# Refining a nanobody against a DUF3297 protein, one substitution at a time

The target is a DUF3297 domain-containing protein from Variovorax, and the sequence shown may be one domain of it.

Target sequence: MTEANPIPPLPDHLSIDPRSPHYLAGVFEHDIGIRFNDKERGDVEEYCISEGWIKVPAGKTLDRKGKPLLIKLKGKVEAFYR

Starting nanobody, numbered straight along the chain: QVKLEESGGGLVQAGGSLRLSCAASGRISSIKNVGWFRQTPGKERELVAAISSYDGNIHYADSVKGRFTISRDNAKSTVYLQMNSLKPEDTAVYYCAALIRGFRYDYWGPGTQVTVSS

Structure prediction before any mutation:
């Protein structure tokens, strides 16, 4: 029998990058939704609600290391558990 | 469309070592991170280590830093967890999981038992 712990609150700033200071491991086993300018996006890899931006892959564009290039989009950000 | 399977678990004495393997198949090019989680009965899963598929950035839980090493072999589509200096509190079912899109680890292996005797 698994004891349920409270789901941690979603942070103001979250990144999937394991080296980011904004990597918060406890949230990633849950289903997280991101709404940007009132429309859901499923491709968000980093967000900051208070600063009002998200980072998403720039299509198929790659950086010099072959990693998908991320672009920052400024706007209204909401994060929620589904 | 991603399948993960762990192997390498077993019974080991405290102070010993094991290496876990997580073999990935299917649409593996979409995997952004692979994580190792562990769970003991009556507790929630905890992340042990994670590695980025693109740049190899790594995270370790504080409880395993210096003892565990995560690595990958892209040619074999396999992520490893080298566990050294094992302690009885490392006893758990170990799962590998893949993050494909967004913030959720969507694909999970069936788990492999690691038991560390004192």
């Amino acid at each position: 029998m698994t004891e349920a712990n409270p789901i941690p609150p979603l942070p103001d700033h979250l990144s999937i990058d394991p080296r980011s200071p904004h990597y918060l491991a406890g949230v990633f086993e849950h289903d997280i939704g991101i709404r940007f300018n009132d429309k859901e996006r499923g491709d968000v890899e980093e967000y900051c609600i208070s600063e009002g931006w998200i980072k998403v892959p720039a299509g198929k564009t790659l950086d010099r290391k072959g990693k998908p290039l991320l672009i920052k989009l400024k706007g209204k950000v909401e994060a929620f558990y589904r | 469309q991603v399948k993960l399977e762990e192997s390498g678990g077993g019974l080991v004495q405290a102070g010993g070592s094991l290496r876990l393997s997580c073999a990935a198949s299917g649409r593996i090019s979409s995997i952004k991170n692979v994580g190792w989680f562990r769970q003991t009965p009556g507790k929630e899963r905890e992340l042990v280590a994670a590695i980025s598929s693109y740049d190899g950035n790594i995270h370790y839980a504080d409880s395993v830093k210096g003892r565990f090493t995560i690595s990958r072999d892209n040619a074999k589509s396999t992520v490893y967890l080298q566990m050294n200096s094992l302690k009885p509190e490392d006893t758990a079912v170990y799962y590998c999981a893949a993050l494909i899109r967004g913030f959720r680890y969507d694909y999970w292996g069936p788990g492999t038992q690691v038991t560390v005797s004192s």

Every structure and every change in binding described here is computed by a model; none of it is measured.

## 1. Y54R and N57Y

Q: The starting nanobody is the first template. What happens when two CDR2 residues change together, Y54R and N57Y?

A: This candidate is expected to reduce affinity, so the template stays as it is. In the template, Y54 lies against the target's K67 and P68, while N57 hydrogen-bonds to the target's D17 and rests on its R19. The model offers no reliable placement for the new side chains. One plausible problem is charge, since R54 would bring a positive group near the target's K67, which is also positive. The two substitutions arrive together, so neither can be blamed alone.

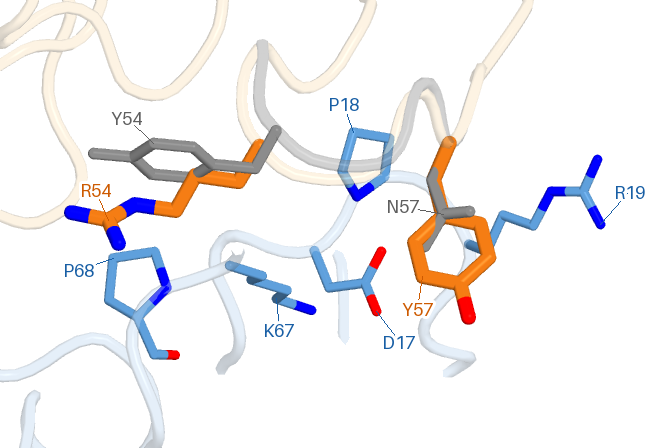
Y54R and N57Y placed in the template's pose, with old side chains in gray, new ones in orange and the target's D17, P18, R19, K67 and P68 in blue. Only one of the repeated predictions is pictured each time, with dashes for its possible hydrogen bonds; the description keeps to bonds found in a majority of the models.

## 2. I58N and Y105R

Q: Still on the starting nanobody, what do I58N in CDR2 and Y105R in CDR3 do as a pair?

A: The pair underperforms the template in silico by a wide margin and is not kept. I58 only grazes the target's P18 and R19. Y105 does more: it hydrogen-bonds to the target's Y23, pairs backbone to backbone with F28 and lies against the F28 ring. The model gives no trustworthy view of the replacements. Trading an aromatic side chain for a charged one beside F28 probably hurts, but the pair leaves each share of the loss unknown.

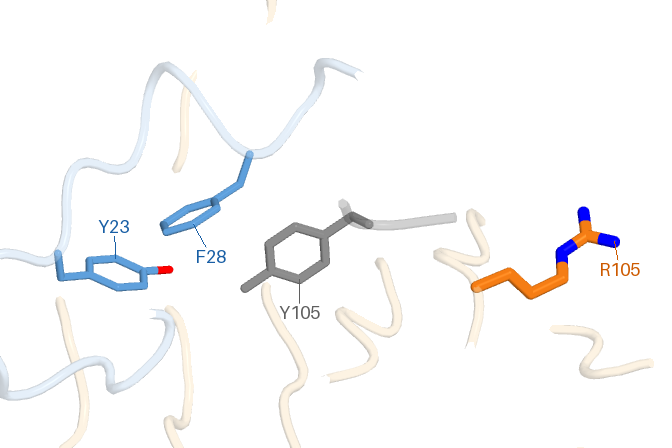
Y105R placed in the template's pose, beside the target's Y23 and F28.

## 3. S52F

Q: S52 is a small CDR2 residue. How does the starting nanobody respond to S52F?

A: Predicted binding diminishes sharply, and the template is unchanged. S52 sits against the target's P18, and the model cannot place F52 there with any confidence. The likely issue is size: a phenylalanine ring needs far more room than a serine, and this close contact may not have it.

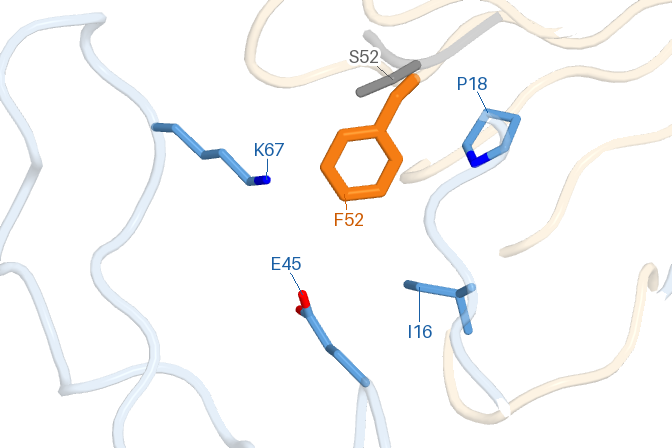
S52F, with the target's I16, P18, E45 and K67.

## 4. N33Q and F103L

Q: What follows from N33Q in CDR1 combined with F103L in CDR3?

A: This candidate outperforms the starting nanobody in silico and becomes the new template. Q33 keeps what N33 has, a side-chain hydrogen bond to the backbone of the target's I16 and contact with P18. F103 is buried among many target residues, including L14, I16, F28, I32, I34 and Y47. L103 keeps a smaller set: I16, I32, I34, E45 and Y47. Fewer contacts do not explain a gain. Perhaps leucine stays greasy enough for this patch while fitting with less strain, but the credit belongs to the pair until something separates them.

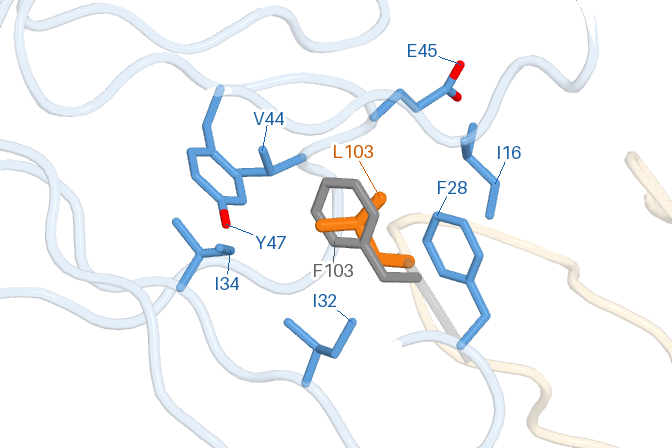
F103L, with the target's I16, F28, I32, I34, V44, E45 and Y47.

## 5. N57Y

Q: The template now carries Q33 and L103. What does N57Y do on its own in CDR2?

A: It is inferior to the template by the score, and by a lot, so it is dropped. N57 hydrogen-bonds to the target's D17 and rests on P18 and R19. Y57 still touches P18 and R19 but loses the bond to D17. Nearby, the binder's D55 gains a salt bridge with the target's R19, while H59 lets go of A25 and R101 of D43. Tyrosine's bulk is a reasonable suspect, since the neighbors rearrange around it.

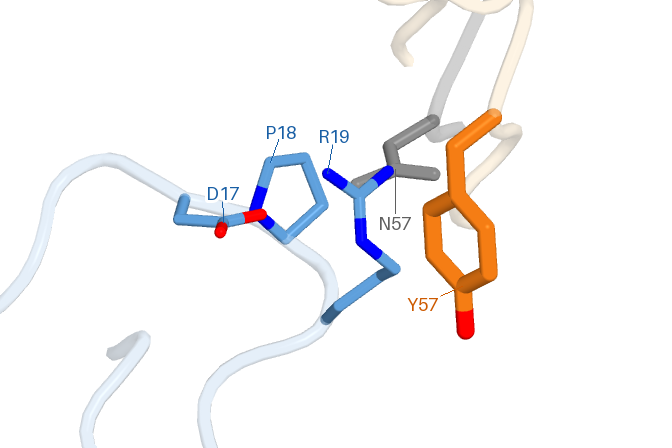
N57Y, with the target's D17, P18 and R19.

## 6. D55Y and L103A

Q: How does the same template take D55Y in CDR2 together with L103A in CDR3?

A: A large loss of affinity is expected, and the template holds. D55 forms a salt bridge with the target's K67, although it also sits near D17, which shares its negative charge. L103 fills the greasy patch around I16, I32, I34 and Y47. The model finds no dependable pose for either newcomer. Tyrosine cannot supply D55's charge, and alanine offers much less surface than leucine; either could account for the drop, and the pair does not say which.

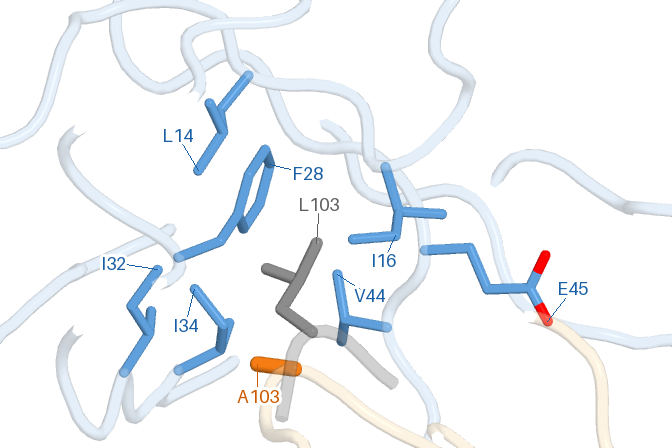
L103A placed in the template's pose, with the target's L14, I16, F28, I32, I34, V44 and E45.

## 7. S52T

Q: Back at CDR2 position 52, what does S52T do?

A: This substitution is predicted to boost binding, and T52 joins Q33 and L103 in the template. S52 hardly reaches the target's P18 in this template, whereas T52 rests firmly against it. Threonine is only a little larger than serine, and its extra methyl group plausibly gives the proline a better nonpolar neighbor without demanding much space.

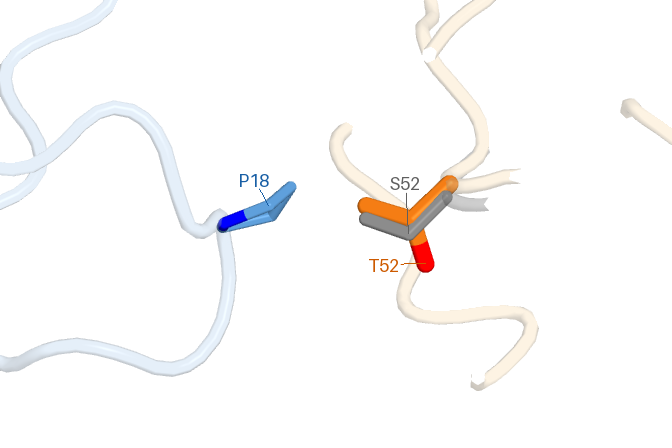
S52T, with the target's P18.

## 8. Y54N

Q: With T52 in place, how does Y54N in CDR2 compare?

A: The score hardly moves, so the template is retained. Y54 lies against the target's G66 and K67. N54 makes only faint contact with K67 and P68. Losing a large ring at so little cost suggests that this contact contributes little to predicted binding.

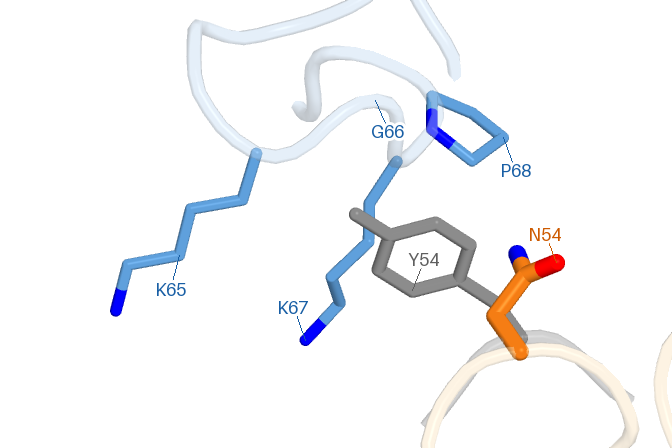
Y54N, with the target's K65, G66, K67 and P68.

## 9. N57Y

Q: Does N57Y behave differently in CDR2 now that T52 is part of the template?

A: It is again expected to reduce affinity strongly, and it is not carried forward. N57 here hydrogen-bonds to both D17 and R19 of the target. Y57 keeps its contact with P18 and R19 but makes neither bond. The binder's D55 also swaps its salt bridge with the target's K67 for one with R19. As before, the larger ring is the simplest suspect, though the contacts do not prove it.

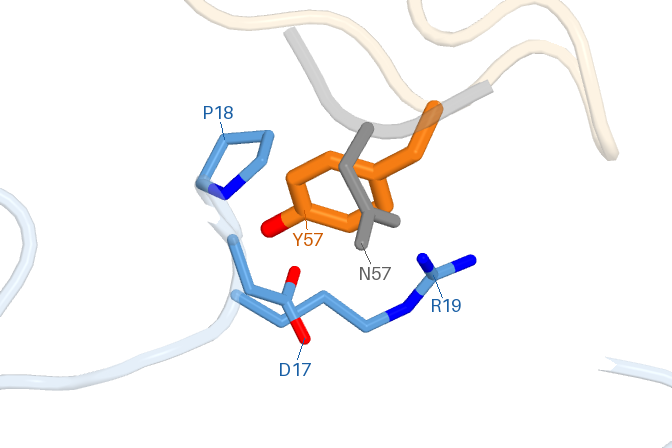
N57Y in the template carrying T52, with the target's D17, P18 and R19.

## 10. Q33F and H59F

Q: What if two positions become phenylalanine at once, Q33F in CDR1 and H59F in CDR2?

A: The double substitution is far inferior by the score, leaving the template untouched. Q33 uses its side chain to hydrogen-bond to the backbone of the target's I16, and H59 nestles against P18, Y23 and A25. No convincing arrangement emerges for the two new rings. A phenylalanine side chain cannot make the hydrogen bond that Q33 makes, which may be part of the cost, but the effect of H59F is not separated from it.

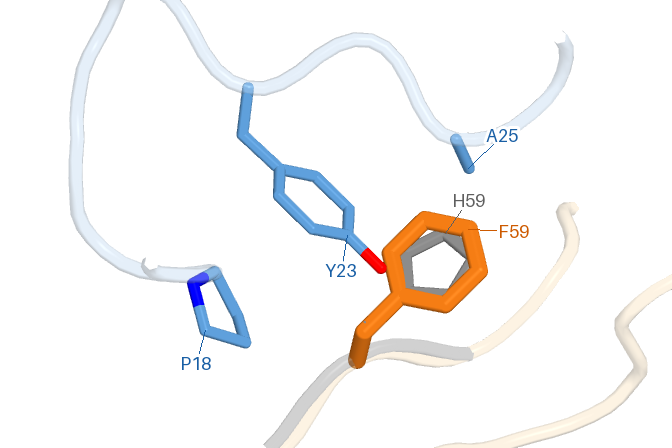
H59F placed in the template's pose, with the target's P18, Y23 and A25.

## 11. R104N

Q: What does R104N in CDR3 do to the template?

A: It is superior to the template by the score, and N104 is carried forward. R104 forms a salt bridge with the target's D31 but also sits near R82, another positive charge. N104 still touches D31, and its side chain hydrogen-bonds to the backbone of I32. A salt bridge is given up, so the gain may come from easing the repulsion with R82 and adding the new hydrogen bond.

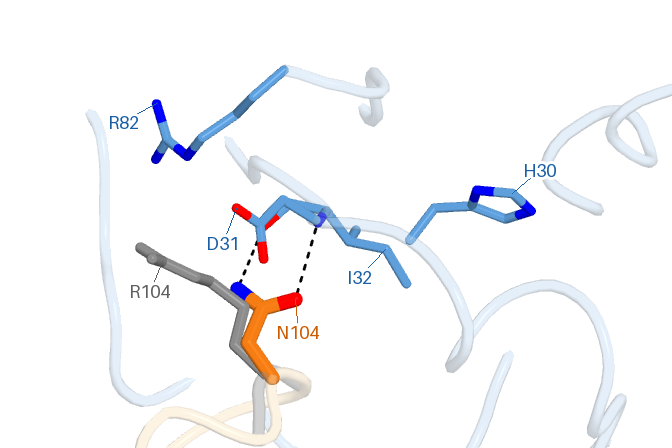
R104N, with the target's H30, D31, I32 and R82.

## 12. I58T and L99E

Q: The template now has Q33, T52, L103 and N104. What does it make of I58T in CDR2 with L99E in CDR3?

A: Binding is predicted to fall steeply, and neither substitution is kept. I58 barely meets the target's P18, while L99 rests on I16. The model is unsure where T58 and E99 would go. Putting a negative charge against a greasy isoleucine is an unfavorable swap on general grounds, so L99E is a natural suspect, but I58T is not cleared.

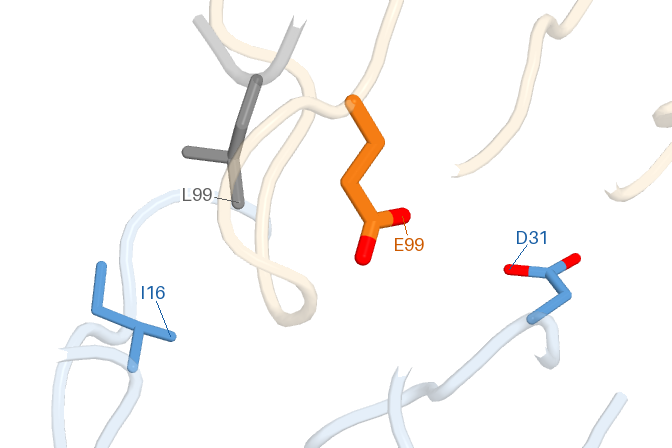
L99E, with the target's I16 and D31.

## 13. L99W

Q: L99 in CDR3 can also become a larger nonpolar residue. What does L99W do alone?

A: The candidate underperforms in silico, and the template remains. W99 keeps contact with the target's I16 and adds E45, yet the whole binding pose moves. The binder's K32 loses its salt bridge with the target's E45, and Q33 loses its hydrogen bond to the backbone of I16. The binder's R45 picks up a salt bridge with E29 in exchange. Tryptophan's size probably forces this shift, and the new contacts do not seem to repay the old ones.

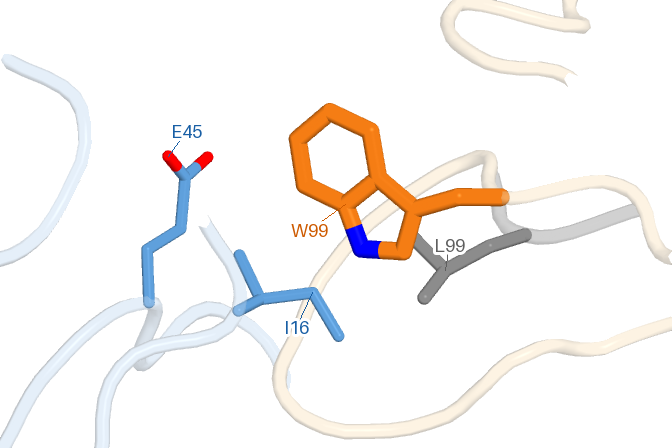
L99W, with the target's I16 and E45.

## 14. Y54F and Y105R

Q: How does the template respond to Y54F in CDR2 along with Y105R in CDR3?

A: It is expected to lose much of its affinity, so the pair is set aside. Y54 lies against the target's K67, and Y105 now has only a light touch on F28. The model commits to no pose for the replacements. Y54F removes just a hydroxyl group, whereas Y105R swaps an aromatic ring for a charged chain, so Y105R looks the likelier culprit. That remains a guess, as the two are not tested apart.

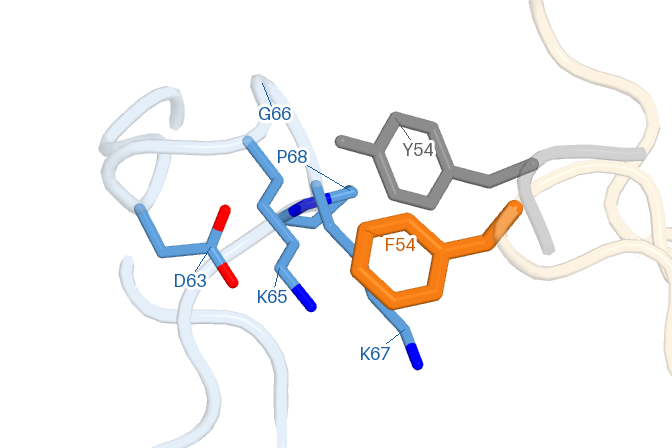
Y54F placed in the template's pose, with the target's D63, K65, G66, K67 and P68.

## 15. H59Y

Q: What does H59Y do in CDR2?

A: Predicted affinity is essentially level, and the template keeps H59. Both side chains rest on the target's P18, Y23 and A25. Both are also aromatic with some polar character, which may be why the exchange matters so little.

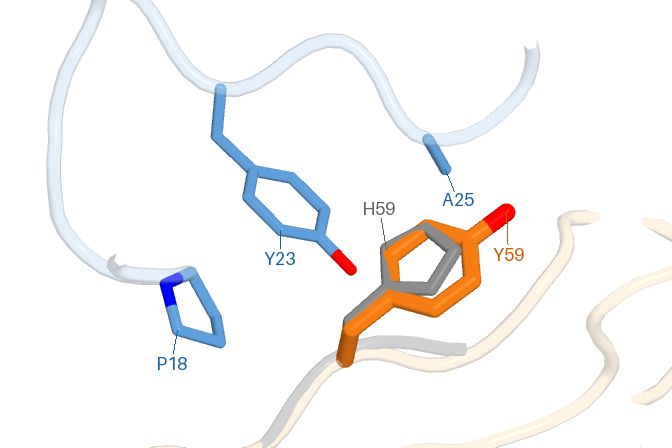
H59Y, with the target's P18, Y23 and A25.

## 16. N57S

Q: At CDR2 position 57, what does the small polar residue in N57S do?

A: It scores about even with the template, which therefore stands. S57 gives up the hydrogen bond to the target's D17 and the contact with P18, keeping only R19. Around it, T52 leaves P18 and D55 loses its salt bridge with K67. These losses would suggest a penalty, and the contacts do not explain why none appears. Serine's small size may at least avoid creating a new clash.

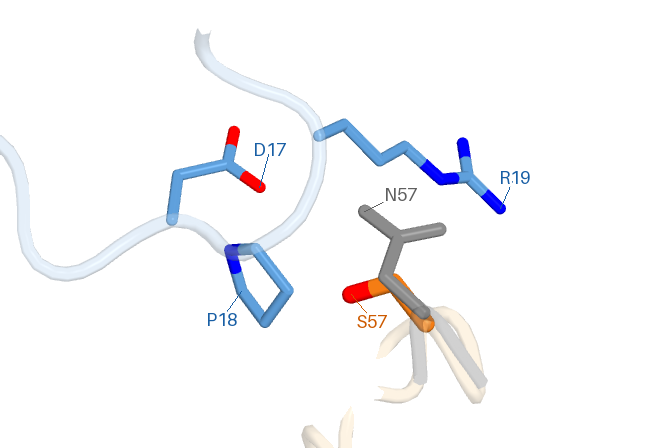
N57S, with the target's D17, P18 and R19.

## 17. Y54N and Y105H

Q: What happens when Y54N in CDR2 is joined by Y105H in CDR3?

A: The pair is predicted to diminish binding greatly, and the template is not replaced. N54 makes weaker contact with the target's K67 than Y54 does, while H105 touches F28 as lightly as Y105. The contacts therefore do not account for so large a drop. Y54N alone is nearly neutral in an earlier template, which points toward Y105H, though the two could also act jointly.

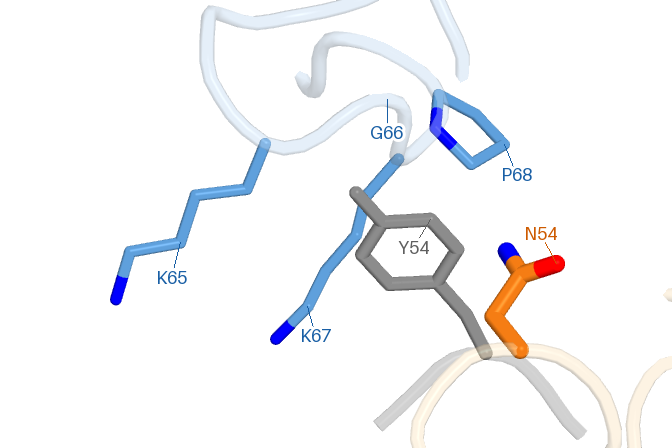
Y54N, with the target's K65, G66, K67 and P68.

## The final design

The best design overall is the candidate from trial 11, with N33Q, S52T, F103L and R104N. It is predicted to bind far better than the starting nanobody.

Final sequence: QVKLEESGGGLVQAGGSLRLSCAASGRISSIKQVGWFRQTPGKERELVAAITSYDGNIHYADSVKGRFTISRDNAKSTVYLQMNSLKPEDTAVYYCAALIRGLNYDYWGPGTQVTVSS

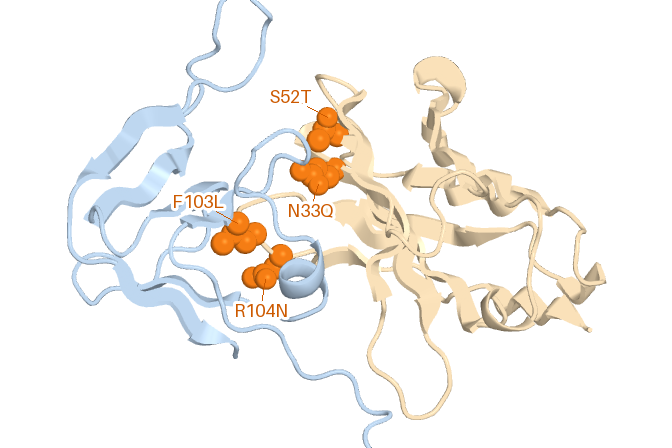
The whole final complex, with the target in pale blue, the binder in pale orange and the side chains that differ from the start as orange spheres.

## What this target wants from a binder

The center of the modelled interface is a greasy patch on the target formed by L14, I16, F28, I32, I34 and Y47. The predictions favor a medium-sized nonpolar side chain there, as L103 provides. Phenylalanine belongs to the weaker starting design and alanine to a much weaker candidate, but both comparisons involve a second substitution. Close by, L99 suits the target's I16; tryptophan alone is worse, and glutamate fares badly in a pair.

Around that center, polar and charged partners matter. The binder's K32 answers the target's E45, and D55 answers K67, though the near-neutral N57S suggests the D55 salt bridge is not essential. Q33 reaches the backbone of I16. At 104, asparagine is favored over arginine, beside the target's D31 and I32 and away from the positive R82.

Where CDR2 meets P18, size appears to decide. Position 52 favors threonine, accepts serine and suffers with phenylalanine. Position 57 accepts asparagine or serine, but tyrosine is costly in both single tests. Position 59 takes histidine or tyrosine equally well. Position 54 is forgiving, at least toward asparagine.

Y105 is best left alone: every candidate that changes it is predicted to be far worse, although always with a partner substitution and without a clear explanation in the contacts. I58 calls for similar caution, since it too is changed only in pairs that do poorly. Overall, the predictions favor modest side chains that fit the existing pose, and they warn against large rings near P18 and against charge placed on the greasy center.